# Minibinder designs against a eukaryotic EF-hand domain-containing protein

Target sequence: MAEQLMEEQIAEFKEAFSLFDKDGDGCITTKELGTVMRSLGQNPTEAELQDMINEVDADQNGTIDFSEFLNLMARKMKDTDSEEELREAFKVFDKDQNGFISAAELRHVMTNLGEKLTDEEVDEMIREADLDGDGQVNYEEFVRMMLAK

Starting binder: PPPPPSAGRLSLKYLVKFWVRGRRVRRSKSPAEVERIYEEMLEEFEDEDEEQYEILERLIRRVVRARKRELRREAQ

Modelled complex:
């Protein structure tokens, strides 16, 4: 359940949900899920929407009740928060703020922190992150790859 | 104030931990293997910083969900 949502957020979500609950029966269609989420400032991808629908549409009747919607919103918001933290951790190395970080610095961090990694594993991981092979890592694309987006 | 909060709450140590474990998940060949890797990660992190753990667990869960979806599609 959406245990960490604030009462103010729940009221905001219910107001938005109610605009699409035209029959007043406490449900919206699965086709409306993306639109309601976007009205609340979220931008789920098509893959994310399908995953959400598959998870909550247990009776496969094409509808989503408010409790299910709250759980989806809470998860999406927490996923967004954690994704931003991942990006922020990479930005520590981007001294020029140009969207790239040095493969050499990444290797250095991995070597100092990864006691169970062989040199060959580190080399392979760095090659995967350095998509162009130029010693610079585009960390936005790397983040997308790590999160299977 | 100094910008350590803008560096985020996820430390570089935990970023590397996520990268290593996420890579293992993405290379898994079966849903059973994915579950085993996930359970090992949960045990490994249980005594860590609560804030770091919450962020890492959320990230790992996303990778696990995505890999299980891929494996199911490949089995069809």
């Amino acid at each position: 359940m959406a245990e960490q949502l604030m009462e103010e957020q729940i009221a905001e979500f219910k107001e938005a949900f109610s605009l699409f609950d035209k029959d007043g029966d406490g449900c919206i269609t699965t086709k409306e899920l993306g639109t309601v989420m976007r009205s609340l400032g979220q931008n789920p991808t098509e893959a994310e929407l399908q995953d959400m629908i598959n998870e909550v549409d247990a009776d496969q009747n094409g509808t989503i009740d408010f409790s299910e919607f709250l759980n989806l919103m809470a998860r999406k918001m927490k996923d967004t928060d954690s994704e931003e933290e991942l990006r922020e951790a990479f930005k520590v190395f981007d001294k020029d703020q140009n969207g790239f970080i040095s493969a050499a610095e990444l290797r250095h961090v991995m070597t100092n922190l990864g006691e169970k990694l062989t040199d060959e594993e580190v080399d392979e991981m760095i090659r995967e992150a350095d998509l162009d092979g130029d010693g610079q890592v585009n960390y936005e694309e790397f983040v997308r790859m790590m999160l299977a987006k | 104030p100094p910008p350590p909060p803008s560096a985020g709450r996820l430390s570089l140590k935990y970023l590397v931990k996520f990268w290593v474990r996420g890579r293992r998940v993405r290379r898994s060949k079966s849903p059973a293997e994915v579950e085993r890797i996930y359970e090992e990660m949960l045990e490994e992190f249980e005594d860590e910083d609560e804030e770091q753990y919450e962020i890492l667990e959320r990230l790992i869960r996303r990778v696990v969900r995505a890999r299980k979806r891929e494996l199911r599609r490949e089995a069809q």

All structures and binding effects here are computational predictions, not experimental measurements.

## p.Leu15Tyr and p.Arg58Ile

In the starting binder, Leu15 rests against target Leu86, Ala89 and Phe90, while Arg58 lies along target Lys78 and Ser82. With both replacements, predicted binding deteriorates sharply. The complex cannot be modelled reliably. Tyrosine may be too large or polar for that hydrophobic patch, but Ile58 could also contribute.

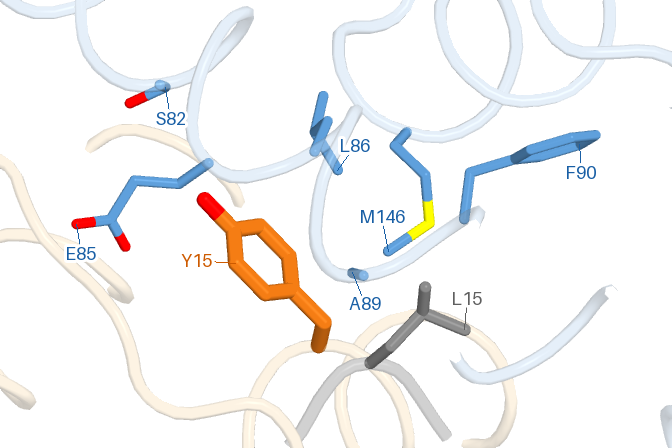
p.Leu15Tyr near target Leu86, Ala89 and Phe90, with the old side chain gray, the new one orange and target residues blue. Throughout, dashed lines are the polar contacts of just the one model drawn; the text goes by what most predictions agree on, which may be fewer bonds.

## p.Leu59Val and p.Arg69Lys

Binder Leu59 touches target Ser82, and Arg69 forms a salt bridge with target Asp51. Relative to the current lead, still the starting binder, this design weakens the modelled association. Lys69 keeps the bridge and Val59 adds target Leu86 and Leu147, but binder Phe18 loses both. Valine, branched at its β-carbon, may disturb helix packing.

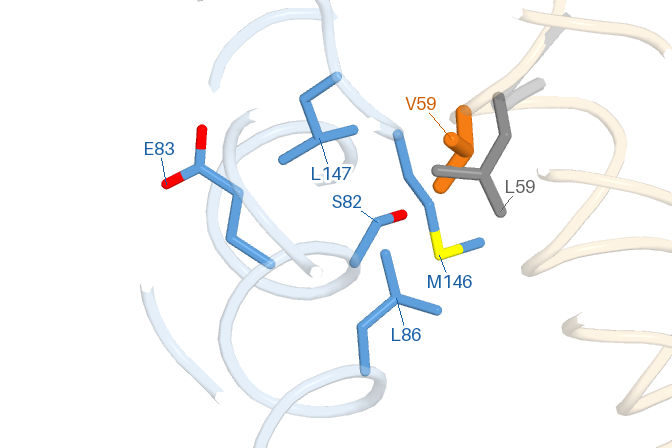
p.Leu59Val near target Ser82, Leu86 and Leu147.

## p.Gly8Asp and p.Leu10Tyr

In the binder's opening loop, Gly8 grazes target Glu85 and Glu88, and Leu10 nestles against target Glu85, Leu86 and Ala89. The replacements compromise predicted affinity. Neither new residue holds a contact. The glutamates may repel aspartate, and tyrosine may not fit leucine's niche.

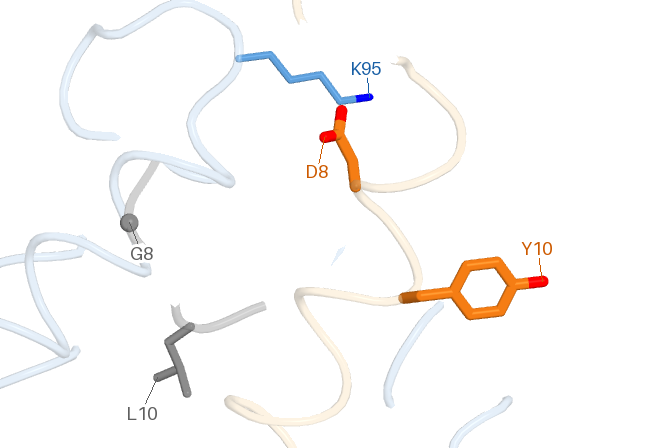
p.Gly8Asp and p.Leu10Tyr with target Lys95, the old binder overlaid on the new pose.

## p.Ala7Asp and p.Arg58Thr

Binder Ala7 has no lasting contact, while Arg58 puts its positive charge beside target Lys78. The design is predicted to be a much better binder and becomes the current lead. Thr58 fits against target Lys78, Asp79 and Ser82, and binder Glu54 gains a salt bridge to Lys78. Relief of charge repulsion is a plausible reason, though Asp7, which makes no steady contact, may help indirectly.

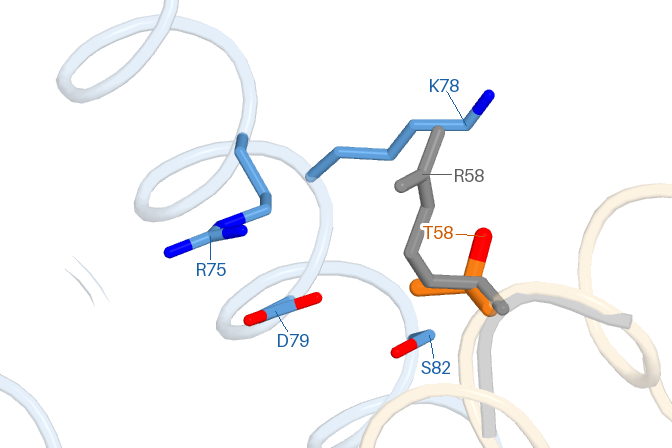
p.Arg58Thr near target Lys78, Asp79 and Ser82.

## p.Arg9Tyr and p.Leu10Phe

Binder Arg9 holds target Glu85 through a salt bridge and a backbone hydrogen bond, and Leu10 touches target Glu85, Leu86 and Ala89. In the predictions, this binder underperforms the current lead. Tyr9 only brushes Glu85, and Phe10 loses Ala89. Both aromatics tried at position 10 lose contacts, suggesting that leucine's shape fits better.

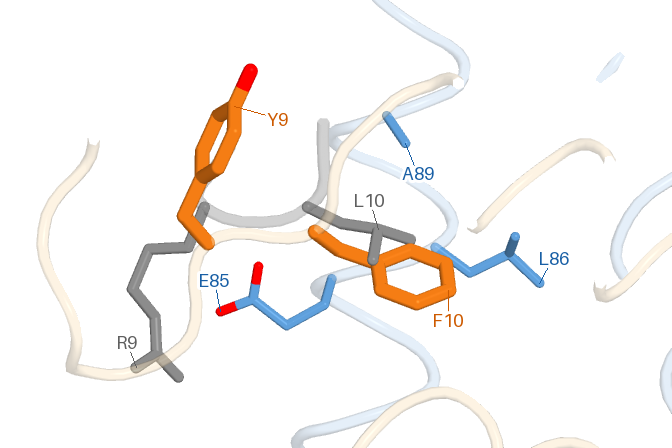
p.Arg9Tyr and p.Leu10Phe near target Glu85, Leu86 and Ala89.

## p.Leu12Pro and p.Arg23Trp

On the binder's first helix, Leu12 touches target Phe93, while Arg23 pairs with target Glu124 and Glu128 and leans on Met125. The binder bearing both replacements is predicted to outperform the current lead, and succeeds it. Pro12 retains Phe93. Trp23 lies across target Glu121, Glu124 and Met125, and binder Arg26 takes over the Glu128 bridge. The broad ring may bury more surface, though its effect is not separated from proline's.

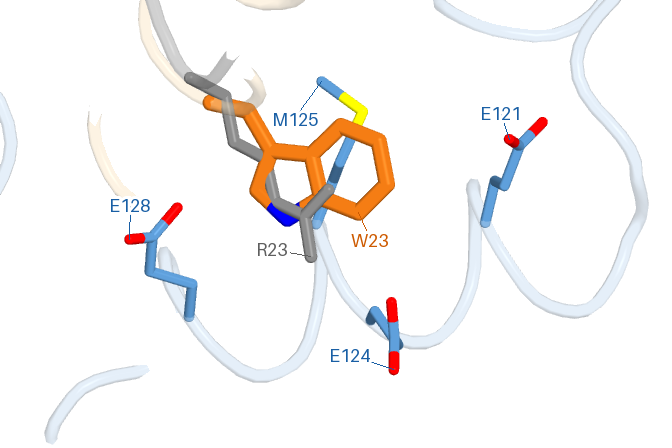
p.Arg23Trp near target Glu121, Glu124, Met125 and Glu128.

## p.Glu54Ser and p.Arg69Lys

Binder Glu54 and Arg69 form salt bridges with target Lys78 and Asp51, respectively. Predicted binding holds steady, and the current lead stays. Ser54 gives up its bridge, which appears dispensable, while Lys69 keeps its own. This tolerance of lysine hints that Val59 caused the earlier decline.

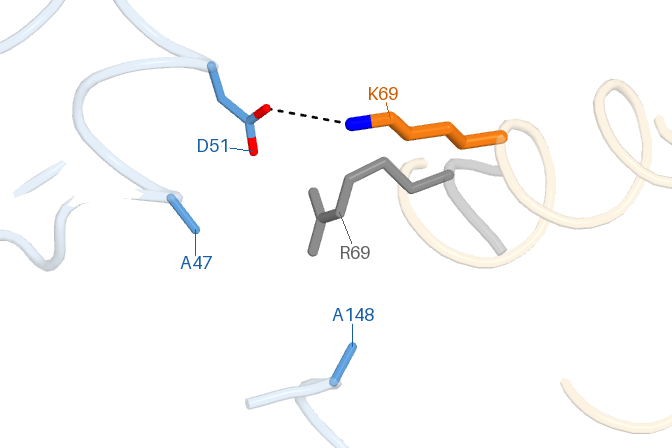
p.Arg69Lys near target Ala47 and Asp51.

## p.Lys17Arg and p.Glu44Tyr

Binder Lys17 skims target Glu115, and Glu44, on the second helix, has no stable contact. Relative to the current lead, the modelled association is essentially unaltered. Arg17 gains a salt bridge to Glu115, and Tyr44 stays clear of the target. The new charge pair may be too exposed to water to add much.

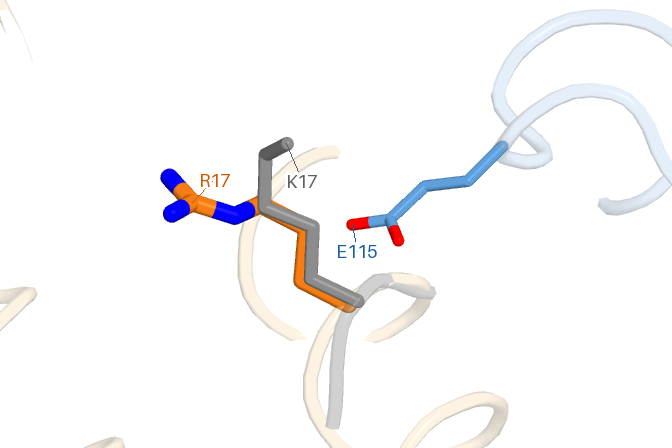
p.Lys17Arg beside target Glu115.

## p.Leu15Ala and p.Arg26Gln

Binder Leu15 touches target Ala89 and Phe90, and Arg26 pairs with target Glu128. The replacements spare predicted affinity but are not carried forward. Ala15 keeps only Phe90, and Gln26 loses the bridge. Binder Pro12, Lys13 and Val16 pick up target Val92, Leu113 and Phe93, respectively, which may compensate. Position 15 seems to accept shrinking more readily than enlargement.

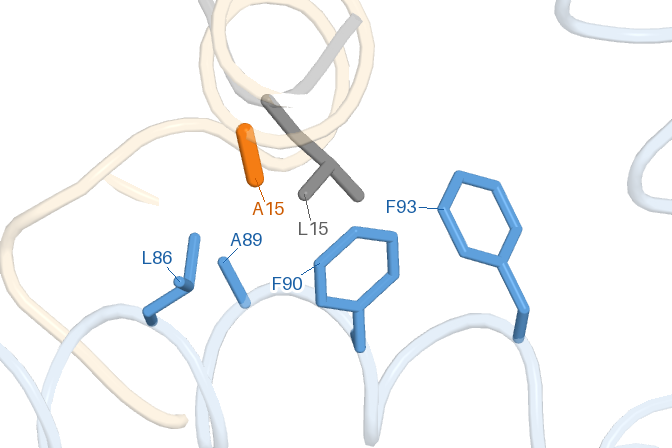
p.Leu15Ala near target Ala89, Phe90 and Phe93.

## p.Arg9Gln and p.Lys17Glu

Binder Arg9 grips target Glu85, while Lys17 hardly reaches target Glu115. Computationally, this is probably a neutral change. Gln9 loses both bonds to Glu85, Glu17 makes no lasting contact, and binder Arg21 loses its Glu115 bridge. These charge pairs seem to contribute little.

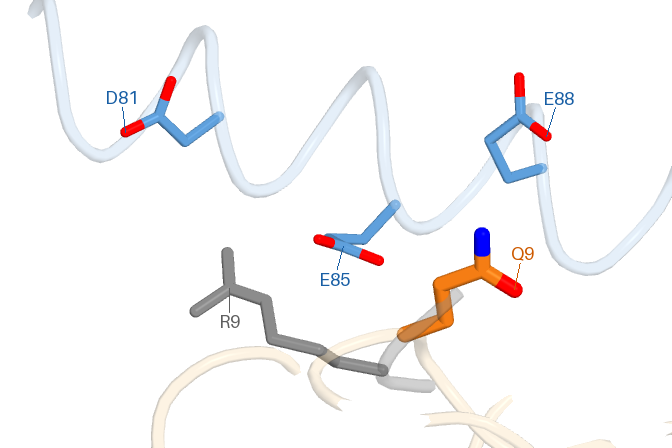
p.Arg9Gln near target Glu85 and Glu88.

## p.Arg9Asn and p.Arg69His

This design replaces the binder arginines paired with target Glu85 and Asp51. It is predicted to perform like the current lead. Asn9 retains the backbone hydrogen bond to Glu85, and His69 settles against target Ala47. Both salt bridges disappear, so neither looks essential here.

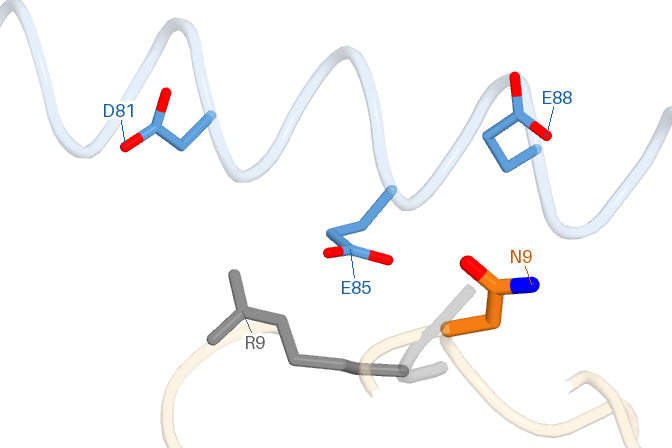
p.Arg9Asn near target Glu85.

## p.Arg9Met and p.Lys17Met

Binder Arg9 bonds to target Glu85, and Lys17 sits loosely by target Glu115. The binder bearing two methionines matches the current lead in the predictions. Met9 still leans on Glu85, while Met17 has no steady partner. Position 9's tolerance suggests that Phe10 was the likelier problem when it accompanied Tyr9.

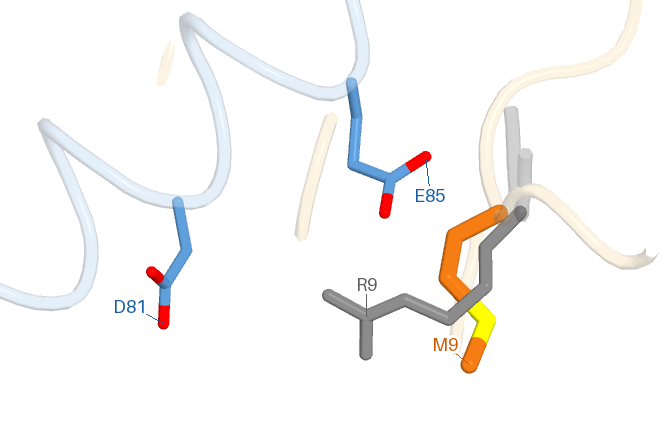
p.Arg9Met near target Asp81 and Glu85.

## p.Phe18His and p.Arg65Gly

Binder Phe18 sits against target Leu86 and Met146, and Arg65, on the third helix, pairs with target Asp79 near Arg75. Predicted binding deteriorates greatly. His18 loses Met146, Gly65 loses the bridge, and binder Arg62 loses its hydrogen bond to the Asp79 backbone. A polar ring in a hydrophobic site and a helix-loosening glycine could each be costly.

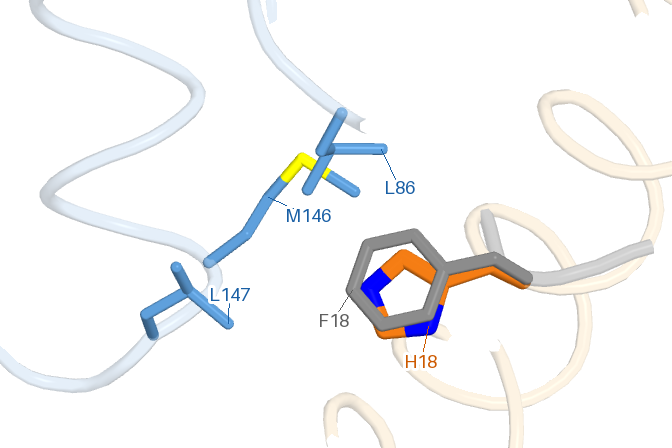
p.Phe18His near target Leu86, Met146 and Leu147.

## p.Glu39Arg and p.Ala66Ile

Neither Glu39, on the binder's second helix, nor Ala66, on its third, consistently touches the target. Replacing them strengthens the modelled association, and this design becomes the current lead. Ile66 reaches target Leu147 and Lys149, whose backbones gain hydrogen bonds from binder Arg62 and Arg69, respectively. Isoleucine plausibly secures the target's C-terminus, although an indirect effect of Arg39, which remains out of contact, cannot be excluded.

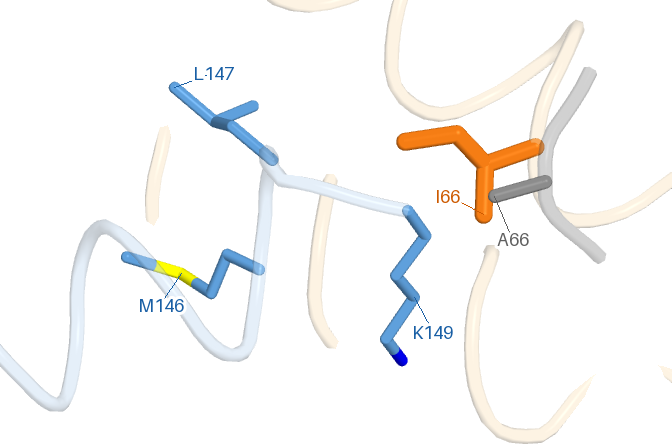
p.Ala66Ile near target Leu147 and Lys149.

## p.Glu54Val and p.Leu59Val

Binder Glu54 pairs with target Lys78, and Leu59 touches target Ser82 and Leu86. The replacements severely compromise predicted affinity. Val54 loses the bridge, Val59 trades Leu86 for target Leu147, and binder Arg62 lets go of target Asp79. Since serine was tolerated at 54, the lost bridge is an unlikely sole cause. Two valines, which favor helices only weakly, may unsettle the third helix.

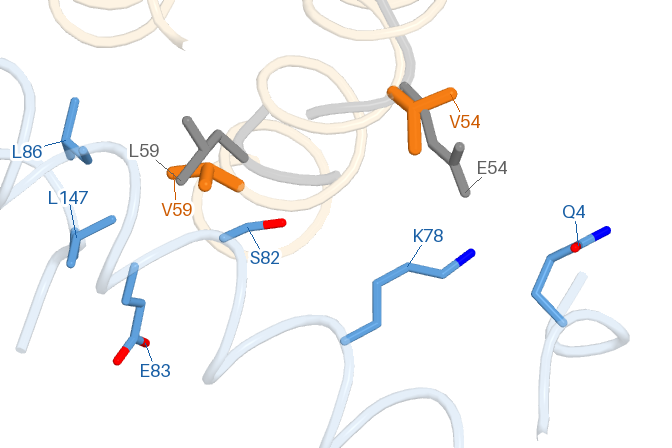
p.Glu54Val and p.Leu59Val near target Lys78, Ser82, Leu86 and Leu147.

## p.Arg61His and p.Arg69Asn

Binder Arg61 sits near the like-charged target Lys78, while Arg69 engages target Ala47, Asp51 and the Lys149 backbone. The design is predicted to be a worse binder. Neither new residue keeps a contact. Lysine and histidine at 69 still reached the target in tolerated designs, so asparagine may be too short, though His61 may share responsibility.

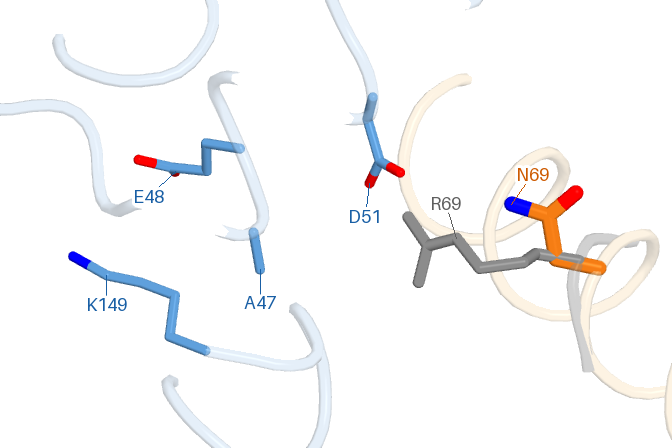
p.Arg69Asn near target Ala47, Asp51 and Lys149.

## p.Leu59Ile and p.Arg65Leu

Binder Leu59 touches target Ser82 and Leu86, and Arg65 pairs with target Asp79. The binder is predicted to underperform the current lead. Ile59 keeps its neighbors and adds target Leu147, so its contacts do not explain the decline. Leu65 loses the bridge. That loss or another β-branched residue at 59 could be responsible.

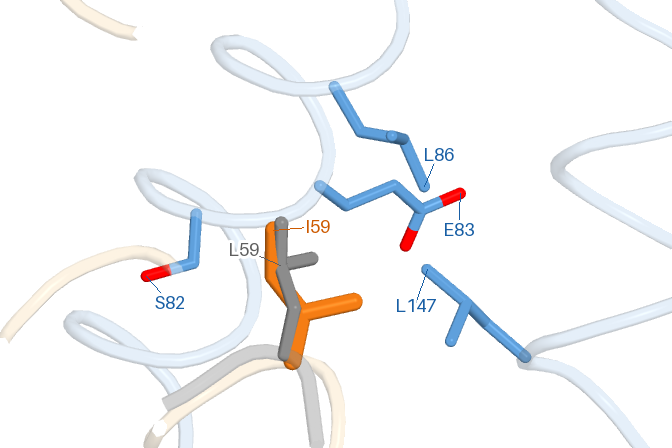
p.Leu59Ile near target Ser82, Leu86 and Leu147.

## Final design

The best design carries p.Ala7Asp, p.Leu12Pro, p.Arg23Trp, p.Glu39Arg, p.Arg58Thr and p.Ala66Ile. It is predicted to bind far better than the starting binder, with a confidently modelled interface.

Final sequence: PPPPPSDGRLSPKYLVKFWVRGWRVRRSKSPAEVERIYREMLEEFEDEDEEQYEILETLIRRVVRIRKRELRREAQ

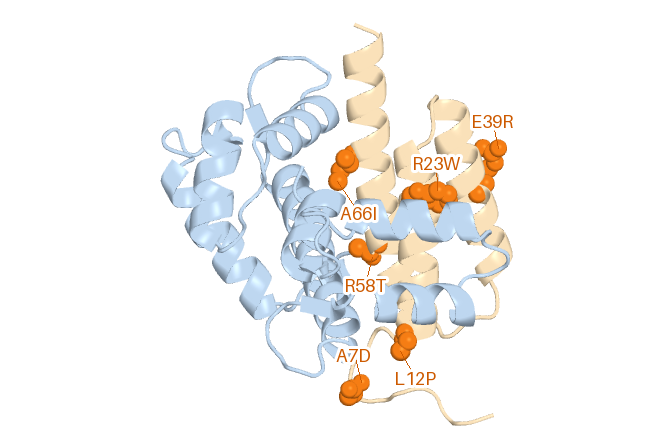
The final complex, with the target pale blue, the binder pale orange and side chains that differ from the start as orange spheres.

## What the predictions favor

The predictions favor a hydrophobic face on the binder's first helix. Binder Trp19, never replaced, sits among target Leu106, Met110, Met125, Ile126, Ala129 and Phe142. Binder Phe18 covers target Leu86 and Met146, with Val16, Val20 and a broad Trp23 extending the face. Leucine suits binder position 10, and leucine or alanine suits 15.

On the third helix, they favor a small, uncharged residue at 58 beside target Lys78, leucine at 59, and isoleucine at 66 against target Leu147. Binder Arg62 and Arg65 engage target Asp79, and position 69 seems to need enough reach to touch target Ala47 or Asp51. Salt bridges from binder positions 9, 17, 26 and 54 appear optional.

Because replacements came in pairs, individual effects remain inferences. With that caveat, the predictions disfavor aromatics at binder position 10, tyrosine at 15, histidine at 18, β-branched residues at 59, loss of arginine at 65 and asparagine at 69.